# Side-chain changes in a minibinder against a phage gp6-like head-tail connector protein

The target is a phage gp6-like head-tail connector protein from Alphaproteobacteria.

Target sequence: MVALVTLAEAKAHLRILSNDEDADIDLKREGASDIIVDYIKRPEHGWTAETAPALVKSAVLLMLGALFADRETAEIPSGVKAILWRYRDPALA

Starting minibinder: SVYEELGKIVEIARSKGFEPSDEDKETILEALKLLPYEVIRAILEDSLSLDFFIKILRAMIKEANQ

Co-folded model of the target and the binder:
Amino acid sequence: MVALVTLAEAKAHLRILSNDEDADIDLKREGASDIIVDYIKRPEHGWTAETAPALVKSAVLLMLGALFADRETAEIPSGVKAILWRYRDPALA
Amino acid sequence: SVYEELGKIVEIARSKGFEPSDEDKETILEALKLLPYEVIRAILEDSLSLDFFIKILRAMIKEANQ
């Protein structure tokens, strides 16, 4: 799965300056991207970190923050769902 | 009213340590005209910074006006 935010964007969002956690952040930015794409039911979206809609990227960043802080809360945050309000399939609401 | 809802959003922002500028308040007001209050509140409550919150609202306003 292609990550929809760059490593630099992820680190800026998390306010992490060192490279010590780059591998973990890489895994989580890909995981957050997968979660968001699945949520909006767009498995064949064709996006990259450079072409994804701004709101999709913002949702990925917010989801990434949740994954970085506490993996046990694997549920999608209410704010992520709110950002993606117009992207959701109404049948799955 | 949207003005009452703006007041509620600003108070939540302040409780998180954010201080919306007058320009920020205009953005929030415009978003409230286009989106349900609960949507805007949920985004704010999970936002890590005021700048992130306002950027999201601007993007949502832009999409709504297309």
């Amino acid at each position: 799965m292609v990550a929809l935010v760059t490593l630099a964007e992820a680190k800026a969002h998390l306010r992490i300056l060192s490279n010590d956690e780059d591998a973990d952040i890489d895994l989580k930015r890909e995981g957050a991207s997968d979660i968001i794409v699945d949520y909006i039911k767009r498995p064949e979206h064709g996006w990259t970190a450079e072409t994804a809609p701004a709101l999709v990227k913002s949702a990925v960043l917010l989801m990434l923050g949740a994954l970085f802080a506490d993996r046990e809360t694997a549920e999608i945050p209410s704010g992520v769902k709110a950002i993606l309000w117009r992207y959701r399939d109404p049948a799955l609401a | 009213s949207v003005y009452e809802e703006l007041g509620k959003i600003v108070e939540i922002a302040r409780s998180k340590g954010f201080e919306p500028s007058d320009e920020d308040k205009e953005t929030i007001l415009e978003a409230l005209k286009l989106l349900p209050y609960e949507v805007i509140r949920a985004i704010l409550e999970d936002s890590l910074s005021l700048d992130f919150f306002i950027k999201i609202l601007r993007a949502m306003i832009k999409e709504a006006n297309q």

All structures and binding effects here are computed estimates that only experiments could confirm.

## Leu48→Lys

Binder Leu48 sits in a loop and rests against the target's His13. With lysine in its place, the mutant ranks higher than the starting design and becomes the working design. Lys48 gives up His13 and only grazes target Gly65, so the contacts do not explain the gain. A charged side chain may simply suit a loop at the edge of the interface.

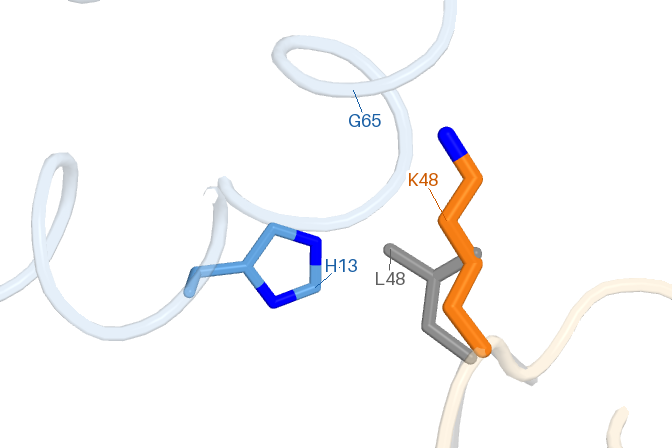
Leu48→Lys, with the old side chain in gray, the new one in orange, and target His13 and Gly65 in blue. Only one of the repeated predictions is pictured each time, with dashes for its possible hydrogen bonds; the discussion ignores those that don't recur across predictions.

## Ala64→Tyr

Ala64, in the binder's fourth helix, makes only glancing contact with target Arg86. Predicted affinity decreases sharply with tyrosine, and alanine stays. The mutant cannot be placed reliably on the target, which suggests that there is little room here for a large ring.

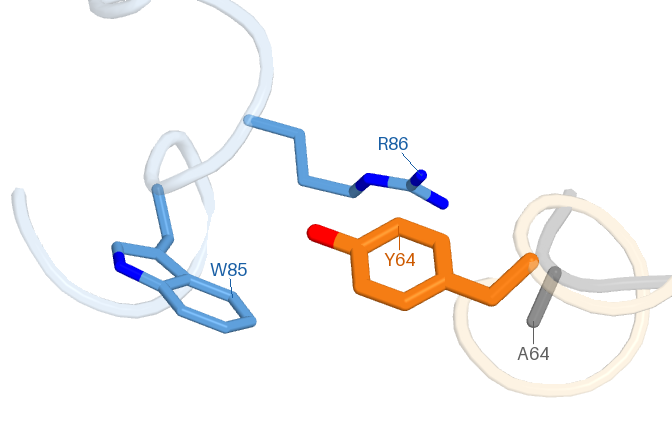
Ala64→Tyr beside target Trp85 and Arg86.

## Asp46→Asn

Asp46, in the binder's third helix, lies against target Leu62 and Gly79 and hydrogen-bonds to the Gly79 backbone. Changing it to asparagine is predicted to be deleterious, so aspartate is kept.

Asn46 touches the same residues, but its hydrogen bond goes to target Ser78, and binder Phe52 loses contact with Leu62. Gly79 lies near the start of a target helix, where free backbone NH groups tend to attract a carboxylate. A neutral amide is probably a weaker partner for such a site.

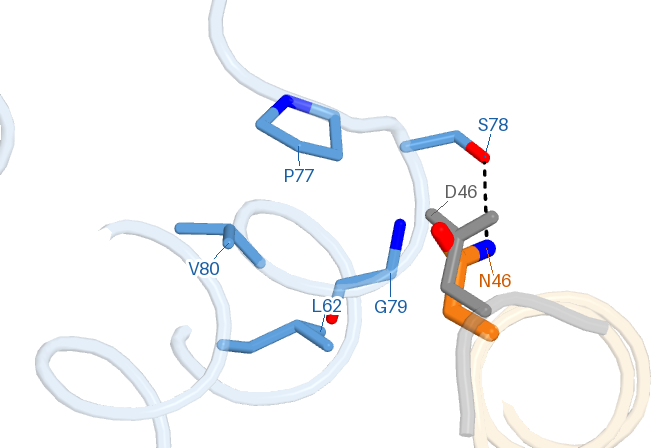
Asp46→Asn among target Leu62, Ser78 and Gly79.

## Ile43→Trp

Ile43 extends from the binder's third helix onto target Ala82 and Ile83. The tryptophan mutant ranks far lower and is set aside. No dependable binding arrangement emerges for it. The likely cause is bulk, since an indole in the space of an isoleucine could hold the helices apart.

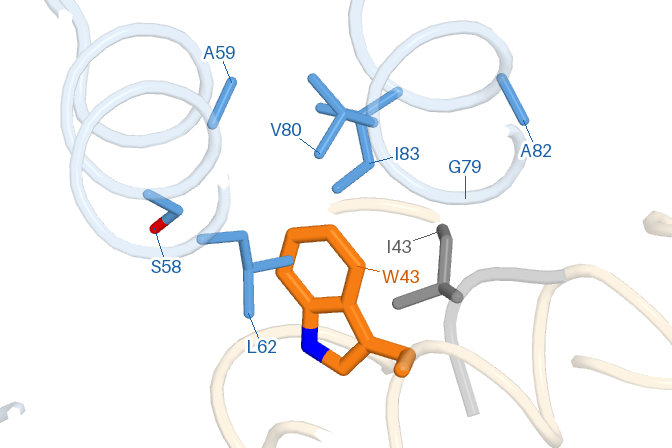
Ile43→Trp with surrounding target residues, including Leu62, Ala82 and Ile83.

## Ser47→Val

Binder Ser47 is a loop residue with no persistent target contact. Valine here increases predicted affinity greatly and joins Lys48 in the working design. Val47 just brushes target Leu62, which seems too little to explain so large an effect. Its branched, nonpolar side chain may help shield that leucine or steady the loop between the third and fourth helices.

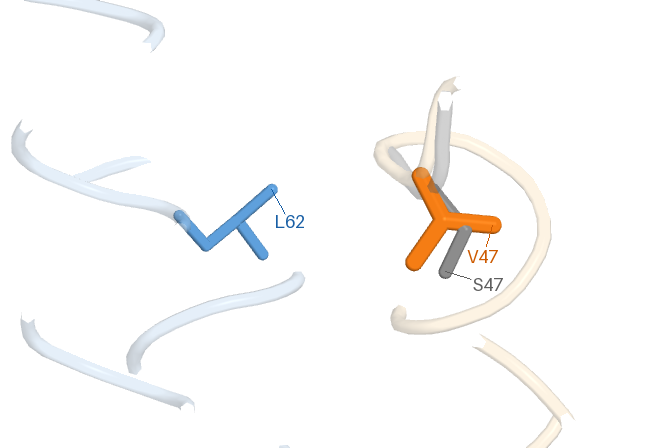
Ser47→Val next to target Leu62.

## Glu63→Tyr

Glu63, late in the binder's fourth helix, leans on target Leu55 and hydrogen-bonds to Tyr87. By the score, tyrosine is far inferior, and the working design is unchanged. Tyr63 touches target Leu55, Arg86 and Tyr87, but the hydrogen bond is gone. Broader contact apparently cannot replace that bond, or perhaps the negative charge near Arg86.

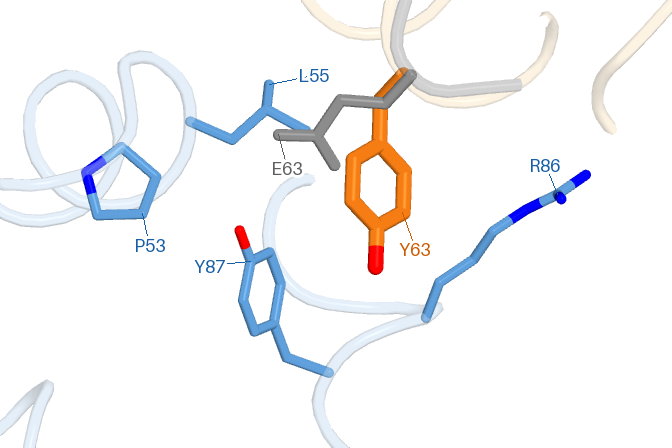
Glu63→Tyr with target Pro53, Leu55, Arg86 and Tyr87.

## Phe52→Ser

The ring of Phe52, in the binder's fourth helix, nestles among target His13, Ser58, Leu61 and Leu62. Serine is predicted to be strongly deleterious and is not adopted. The mutant's position on the target becomes uncertain, probably because a small polar side chain leaves this largely nonpolar patch uncovered.

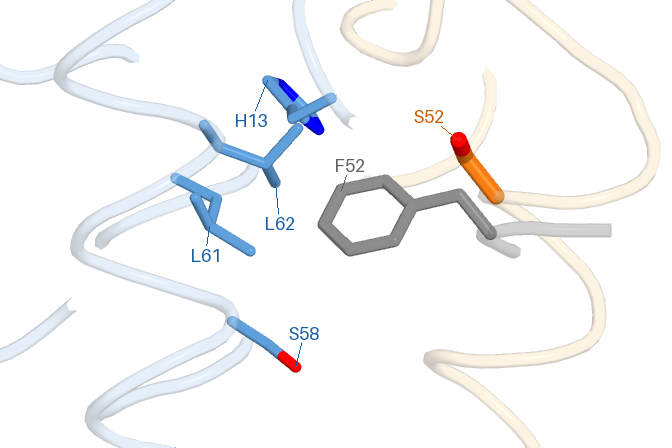
Phe52→Ser facing target His13, Ser58, Leu61 and Leu62.

## Ile56→Val

One turn along the same binder helix, Ile56 meets target Ile83. The valine mutant is superior by the score, so the working design now carries Val47, Lys48 and Val56. Valine still reaches Ile83, and the contacts offer no clear reason for the improvement. Being one carbon smaller, it may let the helix settle more comfortably while keeping a branched hydrophobic surface.

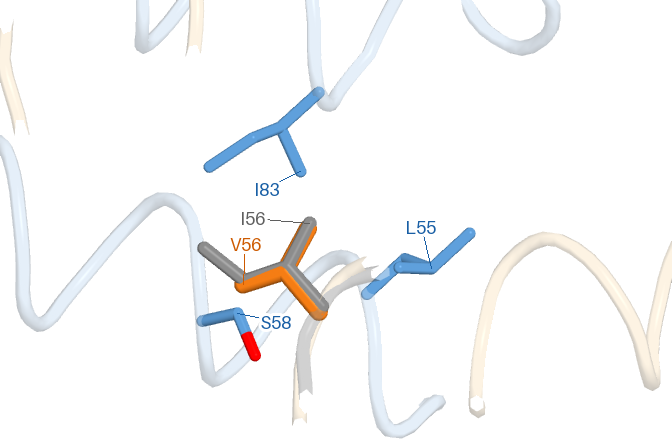
Ile56→Val near target Leu55, Ser58 and Ile83.

## Val39→Phe

Val39, in the binder's third helix, contacts target Ala82 and Trp85. Predicted affinity decreases with phenylalanine, and valine remains. Phe39 keeps both partners and binder Ile43 gains target Gly79, but binder Pro36 comes away from Trp85. The larger ring may shift the binder enough to disturb the neighbouring loop's fit against the tryptophan.

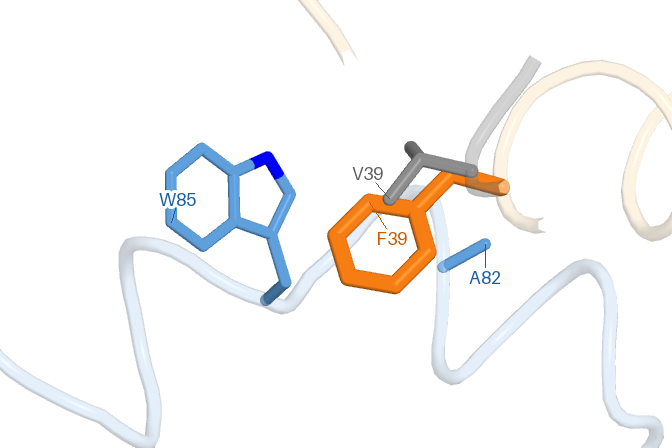
Val39→Phe alongside target Ala82 and Trp85.

## Val39→Asp

The same binder valine, against target Ala82 and Trp85, now becomes aspartate. This mutant ranks far below the working design and is dropped.

Asp39 retains only Ala82, and binder Leu35 and Pro36 also lose Trp85, although Ile43 again picks up target Gly79. A charge appears to break up the hydrophobic cluster around the tryptophan. With phenylalanine and aspartate alike, the penalty tracks how much of that cluster is lost.

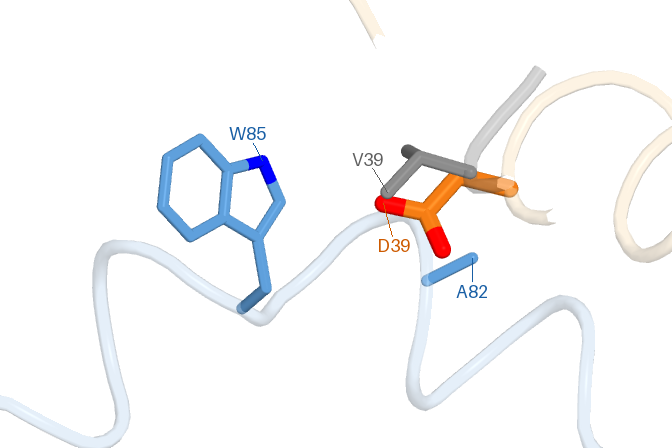
Val39→Asp with target Ala82 and Trp85.

## Met60→Leu

From the binder's fourth helix, Met60 spans target Leu55 and Ile83. Leucine is inferior by the score, so methionine is retained. Leu60 touches Leu55 but no longer Ile83. Both side chains are hydrophobic, so the difference is probably shape: the longer, flexible methionine can bridge residues on separate target helices.

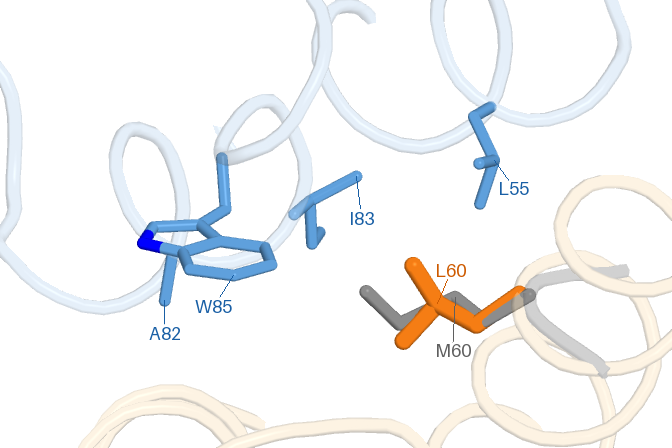
Met60→Leu amid target Leu55, Ala82, Ile83 and Trp85.

## Ile43→Trp, with Val47 and Val56 present

Binder Ile43 still rests on target Ala82 and Ile83 when tryptophan is tried in the updated working design. Predicted affinity again decreases steeply, and isoleucine stays. As before, the model finds no convincing complex. The changes at 47 and 56 do not appear to have made room for an indole.

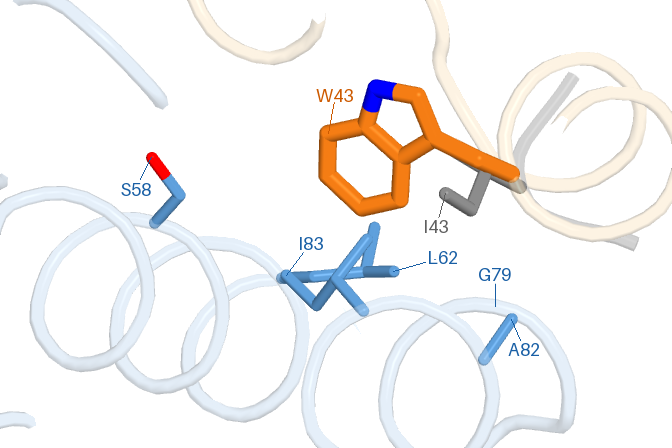
Ile43→Trp with target Ser58, Leu62, Gly79, Ala82 and Ile83.

## Asp46→Phe

In the working design, Asp46 sits against target Gly79 and hydrogen-bonds to its backbone. Phenylalanine ranks much lower and is not carried forward. It yields no trustworthy bound structure. A phenyl ring cannot reproduce the hydrogen bond and probably crowds the start of the target helix.

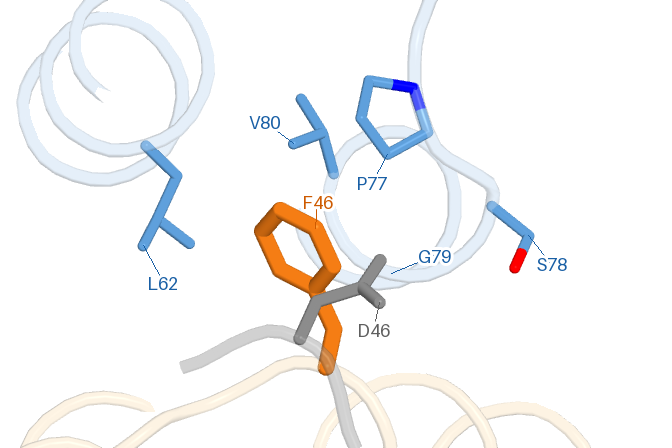
Asp46→Phe beside target Leu62 and Pro77 through Val80.

## Phe52→Tyr

This change adds a hydroxyl to binder Phe52, which contacts target His13, Ser58, Leu61 and Leu62. It is predicted to be deleterious, and phenylalanine keeps its place.

Tyr52 holds on to His13 and Leu62 and forms a hydrogen bond to the Ser58 backbone, but loses the snug fit against Ser58 and Leu61. Accommodating the hydroxyl seems to cost more than the bond returns. The penalty is milder than with serine, consistent with the ring still doing part of its job.

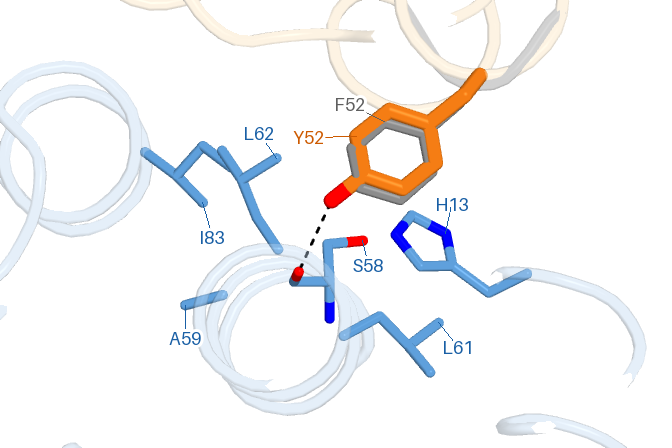
Phe52→Tyr among target residues including His13, Ser58, Leu61 and Leu62.

## Asp46→Arg

Arginine reverses the charge of binder Asp46, the hydrogen-bond partner of target Gly79. The mutant is far inferior by the score, leaving the working design as it is. How it would dock is unresolved. A long, positive side chain is probably a poor match for backbone NH groups in both size and charge.

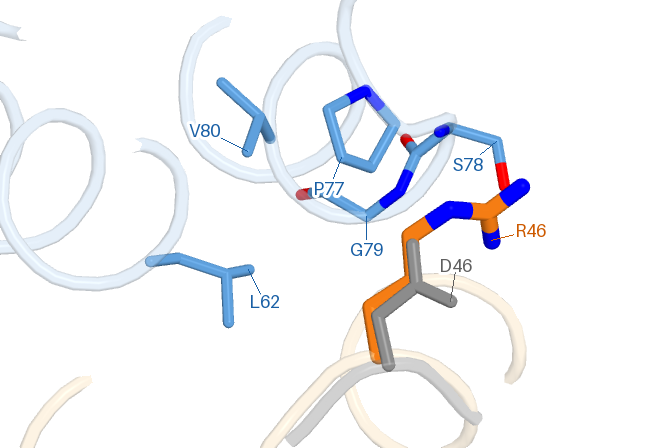
Asp46→Arg, overlaid on the earlier design's pose, with target Leu62 and Pro77 through Val80.

## Asp46→Glu

Glutamate keeps the charge of binder Asp46 and lengthens the side chain that meets target Gly79 by one methylene. Predicted affinity decreases greatly, and the change is discarded. Glu46 touches target Leu62, Pro77 and Gly79 but makes no backbone hydrogen bond. Charge alone seems insufficient if the carboxylate is held at a different distance.

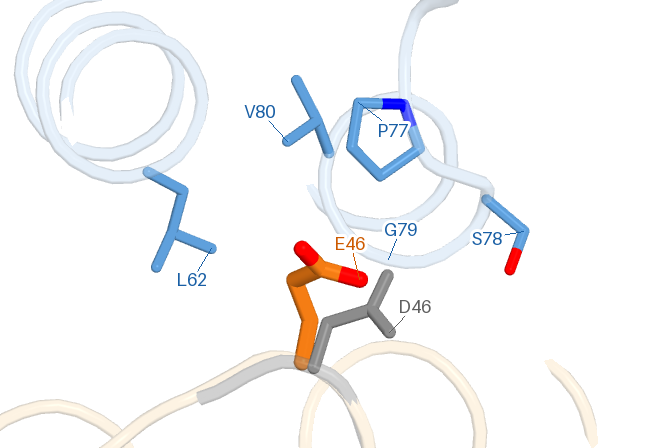
Asp46→Glu near target Leu62, Pro77 and Gly79.

## Asp46→His

Histidine puts a polar ring where binder Asp46 bonds to the backbone of target Gly79. The change is predicted to be highly deleterious, so aspartate remains.

His46 lies along target Pro77, Ser78 and Gly79 and does hydrogen-bond to the Gly79 backbone, so that bond alone cannot explain the preference for aspartate. Taken together, the mutants suggest that this position needs small size and negative charge at once. Asparagine, the closest in shape, suffers least.

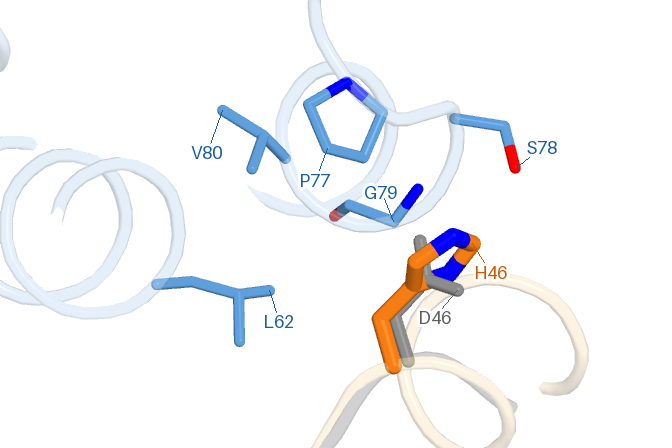
Asp46→His next to target Pro77, Ser78 and Gly79.

## Glu63→Lys

Binder Glu63 now contacts target Leu55 and Tyr87, with a hydrogen bond to the latter. The lysine mutant ranks lower, and glutamate is kept. Lys63 still touches both residues but, like tyrosine, lacks the hydrogen bond. Its slender chain may mimic the nonpolar part of glutamate better than a ring does, which would explain the smaller penalty.

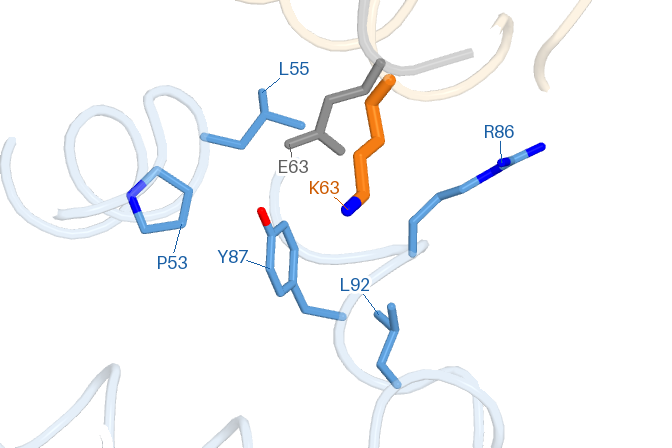
Glu63→Lys with target residues including Leu55, Arg86 and Tyr87.

## Ser47→Val + Leu48→Lys + Ile56→Val

The best design overall combines these changes. It ranks far higher than the starting design, and its interface is predicted with confidence.

Final minibinder: SVYEELGKIVEIARSKGFEPSDEDKETILEALKLLPYEVIRAILEDVKSLDFFIKVLRAMIKEANQ

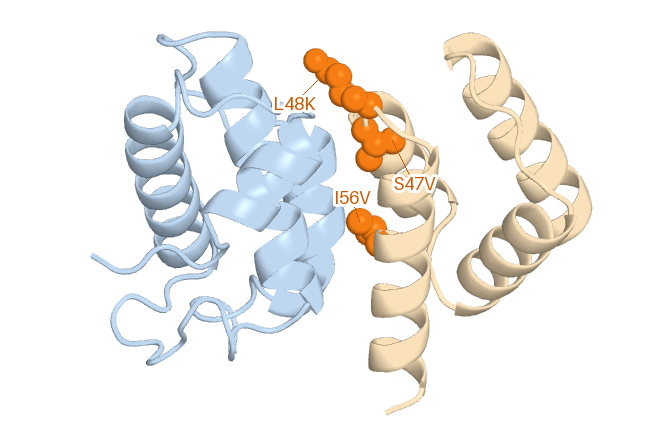
The whole final complex, with the target in pale blue, the binder in pale orange, and the side chains that differ from the start as orange spheres.

## What this target wants from a binder

The predictions favor a closely fitted hydrophobic face on the binder's third and fourth helices. Position 52 does best with a plain phenyl ring against target His13, Ser58, Leu61 and Leu62. Around target Ala82 and Ile83, the favored side chains are aliphatic and modest in size, as in Ile43 and Val56, with a flexible Met60 linking Ile83 to Leu55. A small nonpolar residue at 39 lets binder Leu35 and Pro36 stay with it on target Trp85. Binder Ala42 and Ala59 also contact the target, at Ser78 and Leu55 respectively, but their preferences are untested.

Acidic residues supply the favored hydrogen bonds: a short aspartate at 46 for the backbone of target Gly79, and glutamate at 63 for target Tyr87. In the loop between the helices, valine at 47 and lysine at 48 are preferred despite hardly touching the target, so peripheral positions deserve attention.

The predictions argue against large rings at 39, 43, 46, 63 and 64, a negative charge at 39, hydroxyl-bearing replacements at 52, and the shorter leucine at 60. They also disfavor every tested replacement of the acids at 46 and 63, even one as conservative as Asp46→Glu.